# A nanobody at a mixed polar and nonpolar site on an RNase H domain

The site considered here, on an RNase H type-1 domain-containing protein, poses a familiar chemical problem. Nonpolar side chains from several strands and a helix lie among lysines and acidic loop residues. A binder has to cover the nonpolar surface while accommodating charges that are costly to strip of water.

Target sequence: MKVYTDGSGNGKVCYVTADGRVRIKEYENVTNNEAEYLAVLLAVKELKGNLDVYSDSQLVVQQLNRKWSIRKDRLRKYAEMIWKHCEHRRVRFYWIPREKNPAGKVLG

Starting nanobody sequence: EVQLVESGGGLVQTGDSLRLSCAASGSSGLIIVMAWFRQAPGKQRELVARVIGETFTTYADFAKVRFTISRDTAKQTVYLQMSSLRPEDTAVYYCAVLYDGEDYWGQGTQVTVSS

Modelled complex:
């Protein structure tokens, strides 16, 4: 199933599924990058089965695909939680431009 | 390729109501984002309302009270119910969708509100 994620530095995160589900959650005291990670974590935590996860954050996508190192401890912790929730299923992470991300239209 | 057909525009009086419709065809899956925009003469095109997924809606400030966006998912059709119309609502109203990473636009339908 395709799922689109977005996170904002004001602490709002969301995911939108290809079948039209919209989920919003708010977090206190998070950076833009942390919010982007938390949007992905929310999606993989709540959605079951094989997922194609789309984010407009190159950093999040490249770090979750293990192509970039993760230097920030809080981001590494979120990545490890995401990978744990992806065990025993196929979860793939893809980048998309912000203008093509339906989840961005929820938060904007 | 997605095609959009708008209808429901016309000439009305101040205080009247009008319902715009936009039917989408040519998609193989759910169109996640459907929206109405408008453009008055000499002004930039502006968002009126958006529906995301099945029921999540957002509105421009000027539209929040007087306009309602809705969709029929089975028909892939989006509606704009406009109430208490004012002369400043006079514009071409465009249907727009985001599908499979691409934006699609209708030809527009004219709404003219006379005093």
């Amino acid at each position: 199933m395709k799922v689109y994620t977005d996170g904002s530095g004001n602490g709002k995160v969301c995911y939108v599924t290809a079948d039209g589900r919209v989920r919003i959650k708010e977090y206190e005291n998070v950076t833009n990058n942390e919010a982007e990670y938390l949007a992905v974590l929310l999606a993989v935590k709540e959605l079951k089965g094989n997922l194609d996860v789309y984010s407009d954050s190159q950093l999040v996508v490249q770090q979750l695909n293990r192509k970039w190192s993760i230097r920030k401890d809080r981001l590494r912790k979120y990545a490890e939680m995401i990978w744990k929730h992806c065990e025993h299923r196929r979860v793939r992470f893809y980048w998309i431009p912000r203008e093509k991300n339906p989840a961005g239209k929820v938060l904007g | 390729e997605v095609q959009l057909v708008e209808s429901g525009g016309g000439l009305v009086q101040t205080g009247d109501s009008l319902r715009l419709s936009c039917a989408a065809s040519g998609s193989s899956g759910l169109i996640i984002v459907m929206a109405w925009f408008r453009q008055a003469p000499g002004k930039q095109r502006e968002l009126v309302a958006r529906v995301i997924g099945e029921t999540f809606t957002t509105y421009a400030d000027f539209a929040k009270v007087r306009f309602t966006i809705s969709r029929d998912t089975a028909k892939q059709t989006v509606y704009l119910q406009m109430s208490s119309l004012r002369p400043e609502d006079t514009a071409v109203y465009y249907c727009a969708v985001l599908y499979d990473g691409e934006d699609y636009w209708g030809q527009g339908t004219q709404v003219t509100v006379s005093s």

Residues are numbered sequentially along each chain, not by an antibody convention. All structures and outcomes are computed, and none is measured experimentally. Each mutant carries one substitution and is compared with the current lead, which at first is the starting nanobody.

## Phe56Gln

Carrying Phe56Gln, the binder is predicted to bind far worse than the current lead. In CDR2, Phe56 lies against the target's strand residues Val22 and Ile24 and its helical Val106. With glutamine, the complex cannot be modelled reliably. A flexible polar amide is probably a poor substitute for a broad ring on this nonpolar patch.

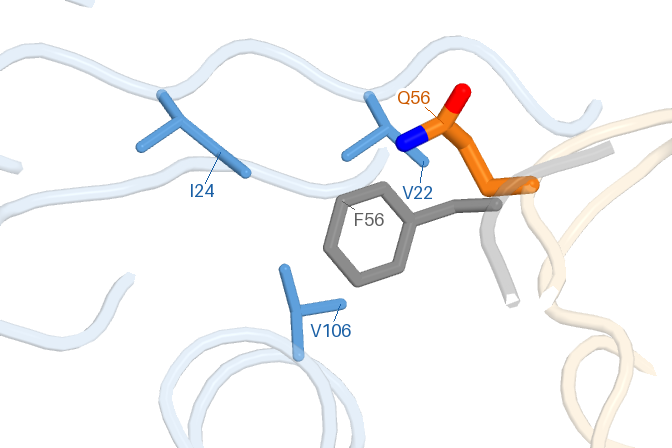
Phe56Gln beside target Val22, Ile24 and Val106, with the old side chain in gray, the new one in orange and target residues in blue. Only one of the repeated predictions is pictured each time, with dashes for its possible hydrogen bonds; the text goes by what most predictions agree on, which may be fewer bonds.

## Leu30Met

Leu30Met is likely to be neutral for binding. Leu30, in CDR1, rests against Asp19 in a target loop. Methionine keeps that contact and also reaches target Gly20, without evident benefit. The two flexible, nonpolar side chains appear interchangeable here, and the lead keeps leucine.

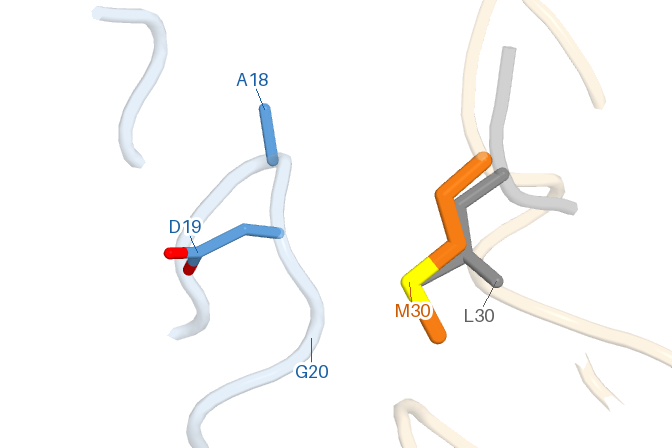
Leu30Met near target Ala18, Asp19 and Gly20.

## Ile52Leu

Ile52Leu greatly weakens predicted binding. Ile52, in CDR2, meets Val16 on a target strand and Lys105 and Val106 on the helix, whereas the mutant has no dependable binding geometry. Leucine is equally large and similarly hydrophobic, but branches one carbon farther from the backbone. The inference is that this spot discriminates by shape.

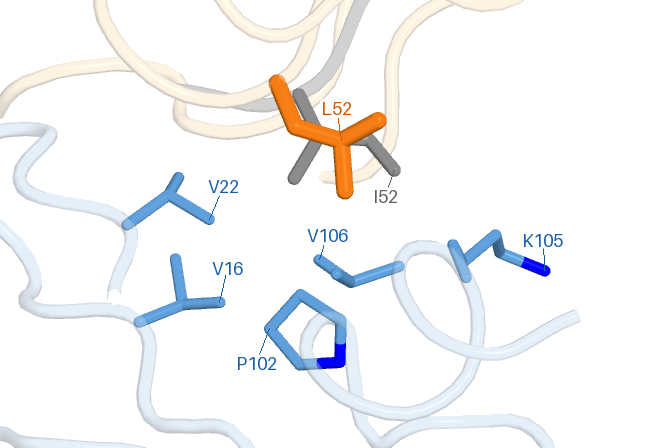
Ile52Leu among target Val16, Val22, Pro102, Lys105 and Val106.

## Phe56Ile

Introducing Phe56Ile is expected to lower binding sharply. As with glutamine, no trustworthy arrangement replaces the one in which the ring covers target Val22, Ile24 and Val106. Since isoleucine is nonpolar, hydrophobicity alone seems insufficient. The reach and flat face of phenylalanine would explain both results.

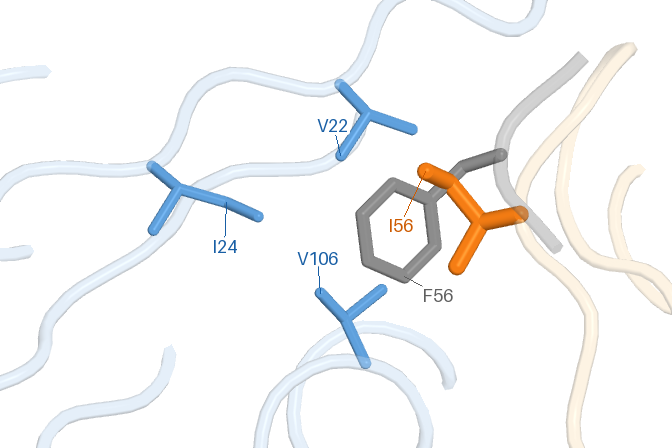
Phe56Ile beside target Val22, Ile24 and Val106.

## Leu30Pro

When Leu30Pro is introduced into the current lead, predicted binding declines. Proline gives up the contact with target Asp19 and only grazes Ala18, while binder Ile52 loses its contact with target Val16. Proline lacks the reach of leucine or methionine and constrains the backbone, which may shift how the nanobody sits.

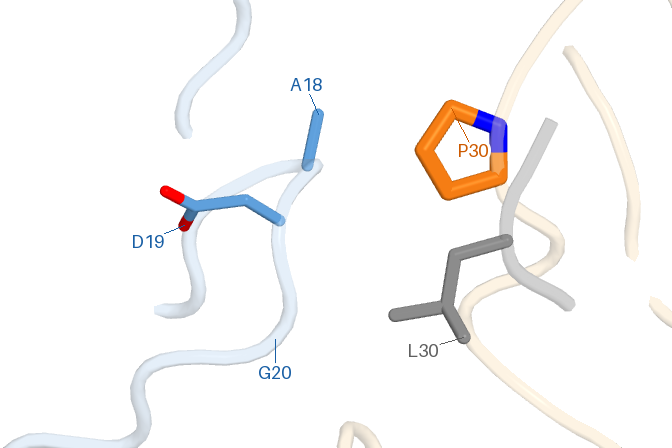
Leu30Pro near target Ala18, Asp19 and Gly20.

## Glu102Ile

The Glu102Ile mutant is predicted to bind more tightly than the current lead. Glu102, in CDR3, forms a salt bridge with the target's loop residue Lys100. Isoleucine makes no persistent contact with the target, and binder Leu98 also loses touch with target Pro102. These losses do not explain the gain, although an exposed salt bridge can be worth little once desolvation is paid for. The mutant becomes the lead.

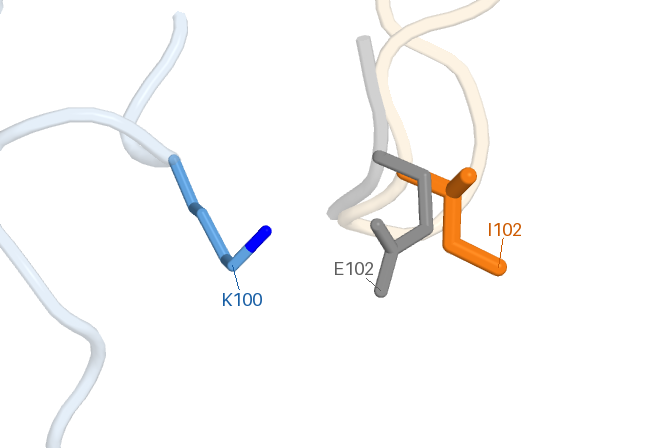
Glu102Ile near target Lys100.

## Gly101Leu

Carrying Gly101Leu, the binder is predicted to bind better than the current lead. Gly101, in CDR3, makes a backbone hydrogen bond to target Lys100. Leucine trades this for nonpolar contact with Ile96 on a target strand, and binder Asp103 gains a salt bridge with Lys100. The gain plausibly comes from covering more hydrophobic surface while the lysine finds a new partner, though the two effects cannot be separated. Leu101 joins Ile102 in the lead.

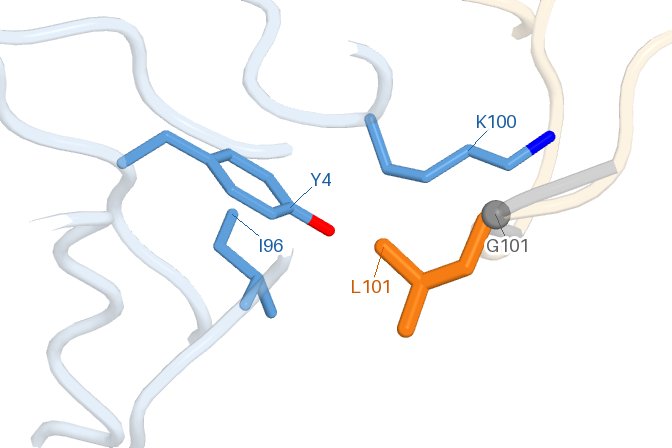
Gly101Leu near target Tyr4, Ile96 and Lys100.

## Asp100Lys

Asp100Lys is likely to be highly detrimental to binding. In the current lead, Asp100 of CDR3 forms a salt bridge with Lys2 on a target strand. After the charge reversal, the binder cannot be placed with confidence. Replacing an attractive pair with neighboring positive charges is the probable cause.

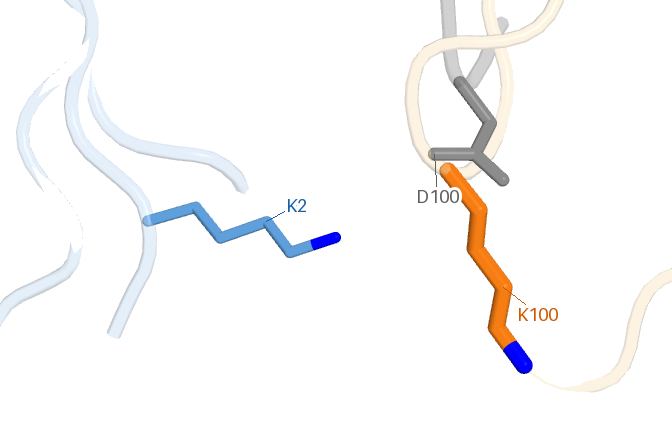
Asp100Lys near target Lys2.

## Leu30Glu

Leu30Glu markedly weakens predicted binding. Where leucine rests against target Asp19, glutamate merely brushes Ala18 and Asp19. It is about as long as the tolerated methionine, so charge is the likelier difficulty: its carboxylate would be repelled by the aspartate and would favor remaining in water.

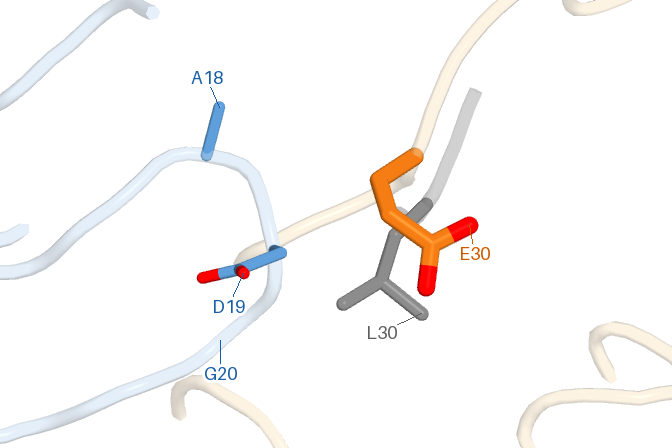
Leu30Glu near target Ala18, Asp19 and Gly20.

## Ile32Asp

Introducing Ile32Asp is expected to lower binding severely. Ile32, in CDR1, touches target Tyr4, Ala18 and Pro102, which belong to a strand, a loop and a helix respectively. The mutant yields no reliable model of the complex. Aspartate would presumably remove hydrophobic contact and bring a charge into largely nonpolar surroundings.

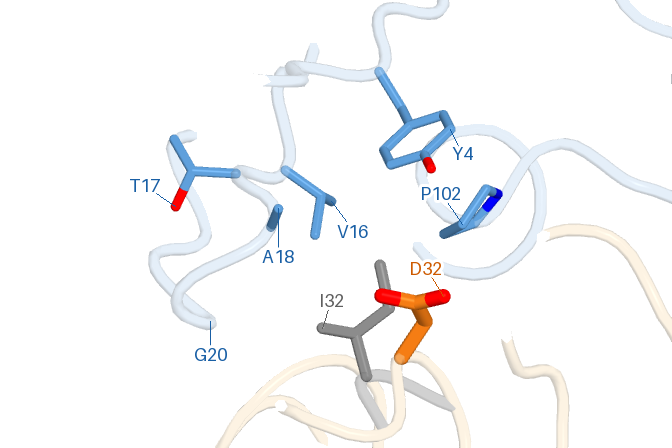
Ile32Asp, laid onto the earlier design's pose, with target Tyr4, Val16, Thr17, Ala18, Gly20 and Pro102.

## Ile52Val

When Ile52Val is introduced into the current lead, predicted binding holds steady. Valine retains the contacts with target Val16 and Val106 and gives up the one with Lys105, which appears dispensable. Valine branches at the β-carbon, as isoleucine does and leucine does not, so that shape may matter more than the extra carbon. The lead keeps isoleucine.

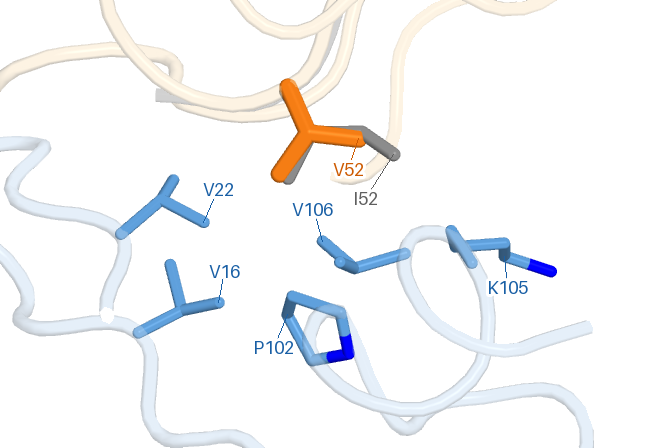
Ile52Val among target Val16, Val22, Pro102, Lys105 and Val106.

## Val33Thr

The Val33Thr mutant is predicted to bind far less tightly than the current lead. Val33, in CDR1, sits against Pro102 and Lys105 of the target helix, and threonine makes only glancing contact with either. The shapes are nearly identical, but a hydroxyl replaces a methyl group. This suggests a need for a wholly nonpolar surface against the proline ring and the lysine's hydrocarbon stem.

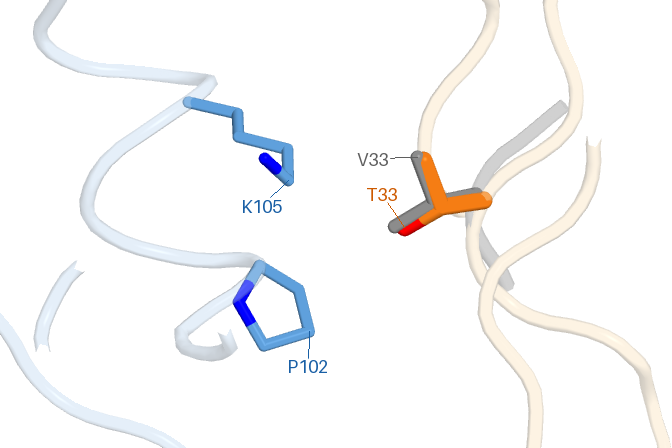
Val33Thr beside target Pro102 and Lys105.

## Leu101Tyr

Carrying Leu101Tyr, the binder is predicted to bind much worse than the current lead. Tyrosine still meets target Ile96, but binder Ile32 loses its contact with target Ala18, and the salt bridge from binder Asp100 to target Lys2 disappears. Leucine improves on glycine here, yet the larger, rigid ring seems to fit only at the expense of other interactions.

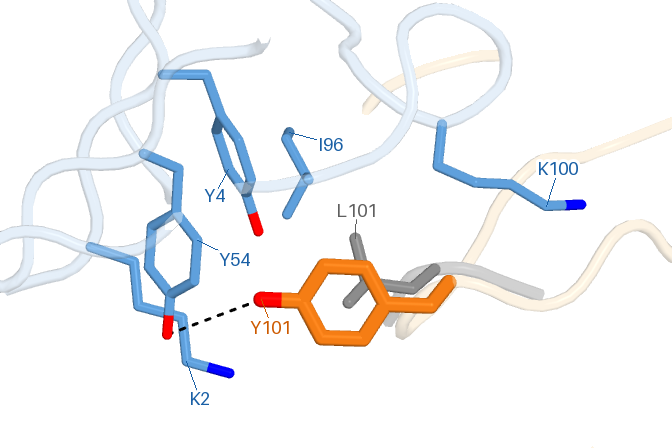
Leu101Tyr near target Lys2, Tyr4, Tyr54, Ile96 and Lys100.

## Glu54Val

Glu54Val is likely to be beneficial for binding. Residue 54, in CDR2, forms a backbone-to-backbone hydrogen bond with target Gly20. Valine preserves the bond and also settles against the glycine, whose lack of a side chain permits close approach. This added contact may account for the gain, perhaps helped by removing a negative charge near target Asp19. Val54 is carried into the lead.

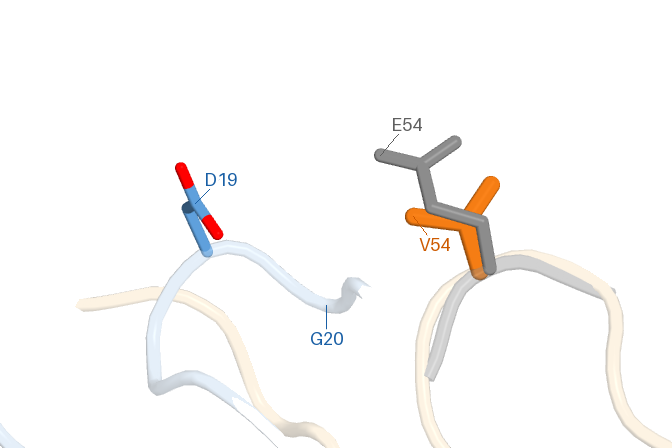
Glu54Val near target Asp19 and Gly20.

## Ile32Tyr

Ile32Tyr substantially weakens predicted binding. Tyrosine touches the same target residues as isoleucine, namely Tyr4, Ala18 and Pro102, so the contacts alone do not explain the loss. Crowding or a poorly accommodated hydroxyl may be responsible. Together with the aspartate result, this points to a preference for a compact, nonpolar side chain.

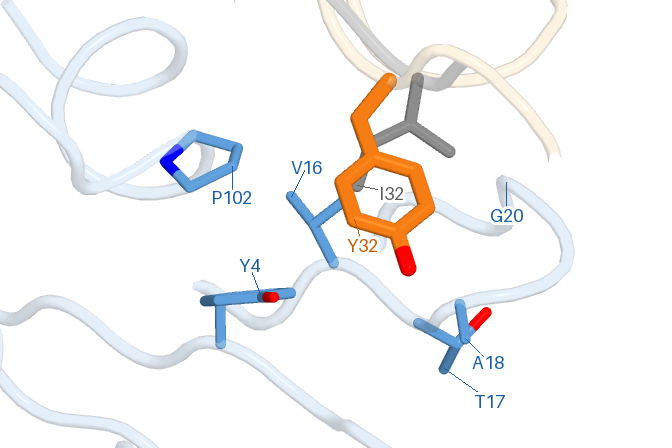
Ile32Tyr with target Tyr4, Val16, Thr17, Ala18, Gly20 and Pro102.

## Leu98Phe

Introducing Leu98Phe is expected to lower binding steeply. Like leucine, phenylalanine at this CDR3 position lies against target Lys100. However, binder Leu101 separates from target Ile96, and binder Asp103 loses its salt bridge with Lys100. The bulkier ring probably displaces the loop, undoing the interactions gained with Gly101Leu.

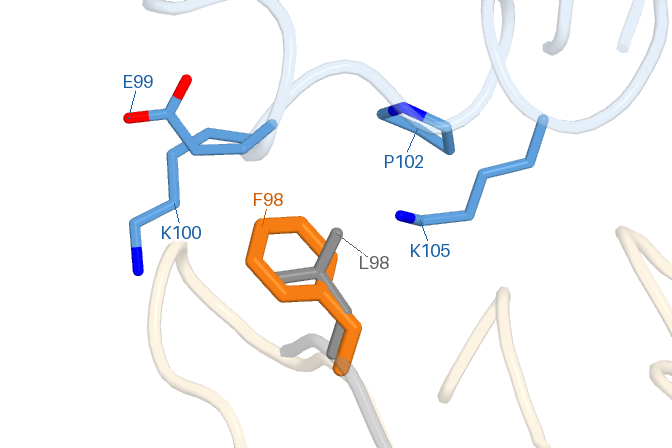
Leu98Phe near target Glu99, Lys100, Pro102 and Lys105.

## The resulting design

The best design combines Glu54Val, Gly101Leu and Glu102Ile. It is predicted to bind far better than the starting nanobody, and its interface is modelled with confidence.

Final nanobody sequence: EVQLVESGGGLVQTGDSLRLSCAASGSSGLIIVMAWFRQAPGKQRELVARVIGVTFTTYADFAKVRFTISRDTAKQTVYLQMSSLRPEDTAVYYCAVLYDLIDYWGQGTQVTVSS

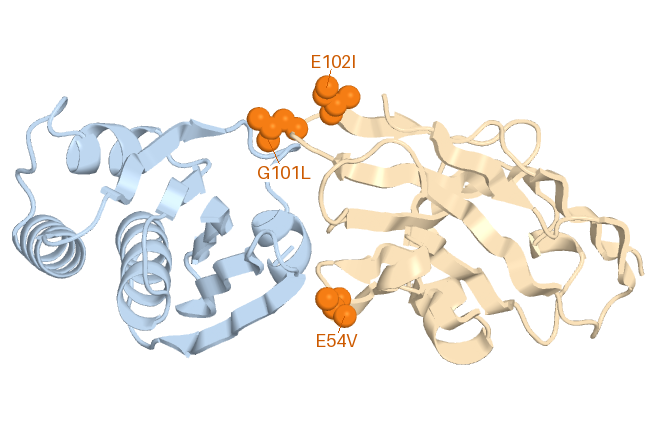
The whole final complex, with the target in pale blue, the binder in pale orange and side chains that differ from the start as orange spheres.

## What the target asks of a binder

The predictions favor a closely fitted nonpolar core. Binder position 56 is best served by phenylalanine over target Val22, Ile24 and Val106, and position 52 by β-branched isoleucine or valine against Val16 and Val106. Binder Ile32 suits the junction of target Tyr4, Ala18 and Pro102, while binder Val33 suits Pro102 and Lys105.

Around this core, the predictions favor leucine or methionine at binder position 30, beside target Asp19, and valine at position 54, with its backbone bonded to target Gly20. In CDR3, they favor leucine at 98 and 101, against target Lys100 and Ile96 respectively, and aspartate at 100, facing target Lys2. Binder Asp103 pairs with target Lys100, although it is never itself varied. Isoleucine is preferred to glutamate at binder position 102, for reasons the contacts leave open.

The predictions disfavor polar or charged groups in the core, altered branching at binder position 52 and loss of the ring at 56. They also argue against aromatic bulk at 32, 98 or 101, proline at 30, and like charges facing target Lys2 or Asp19.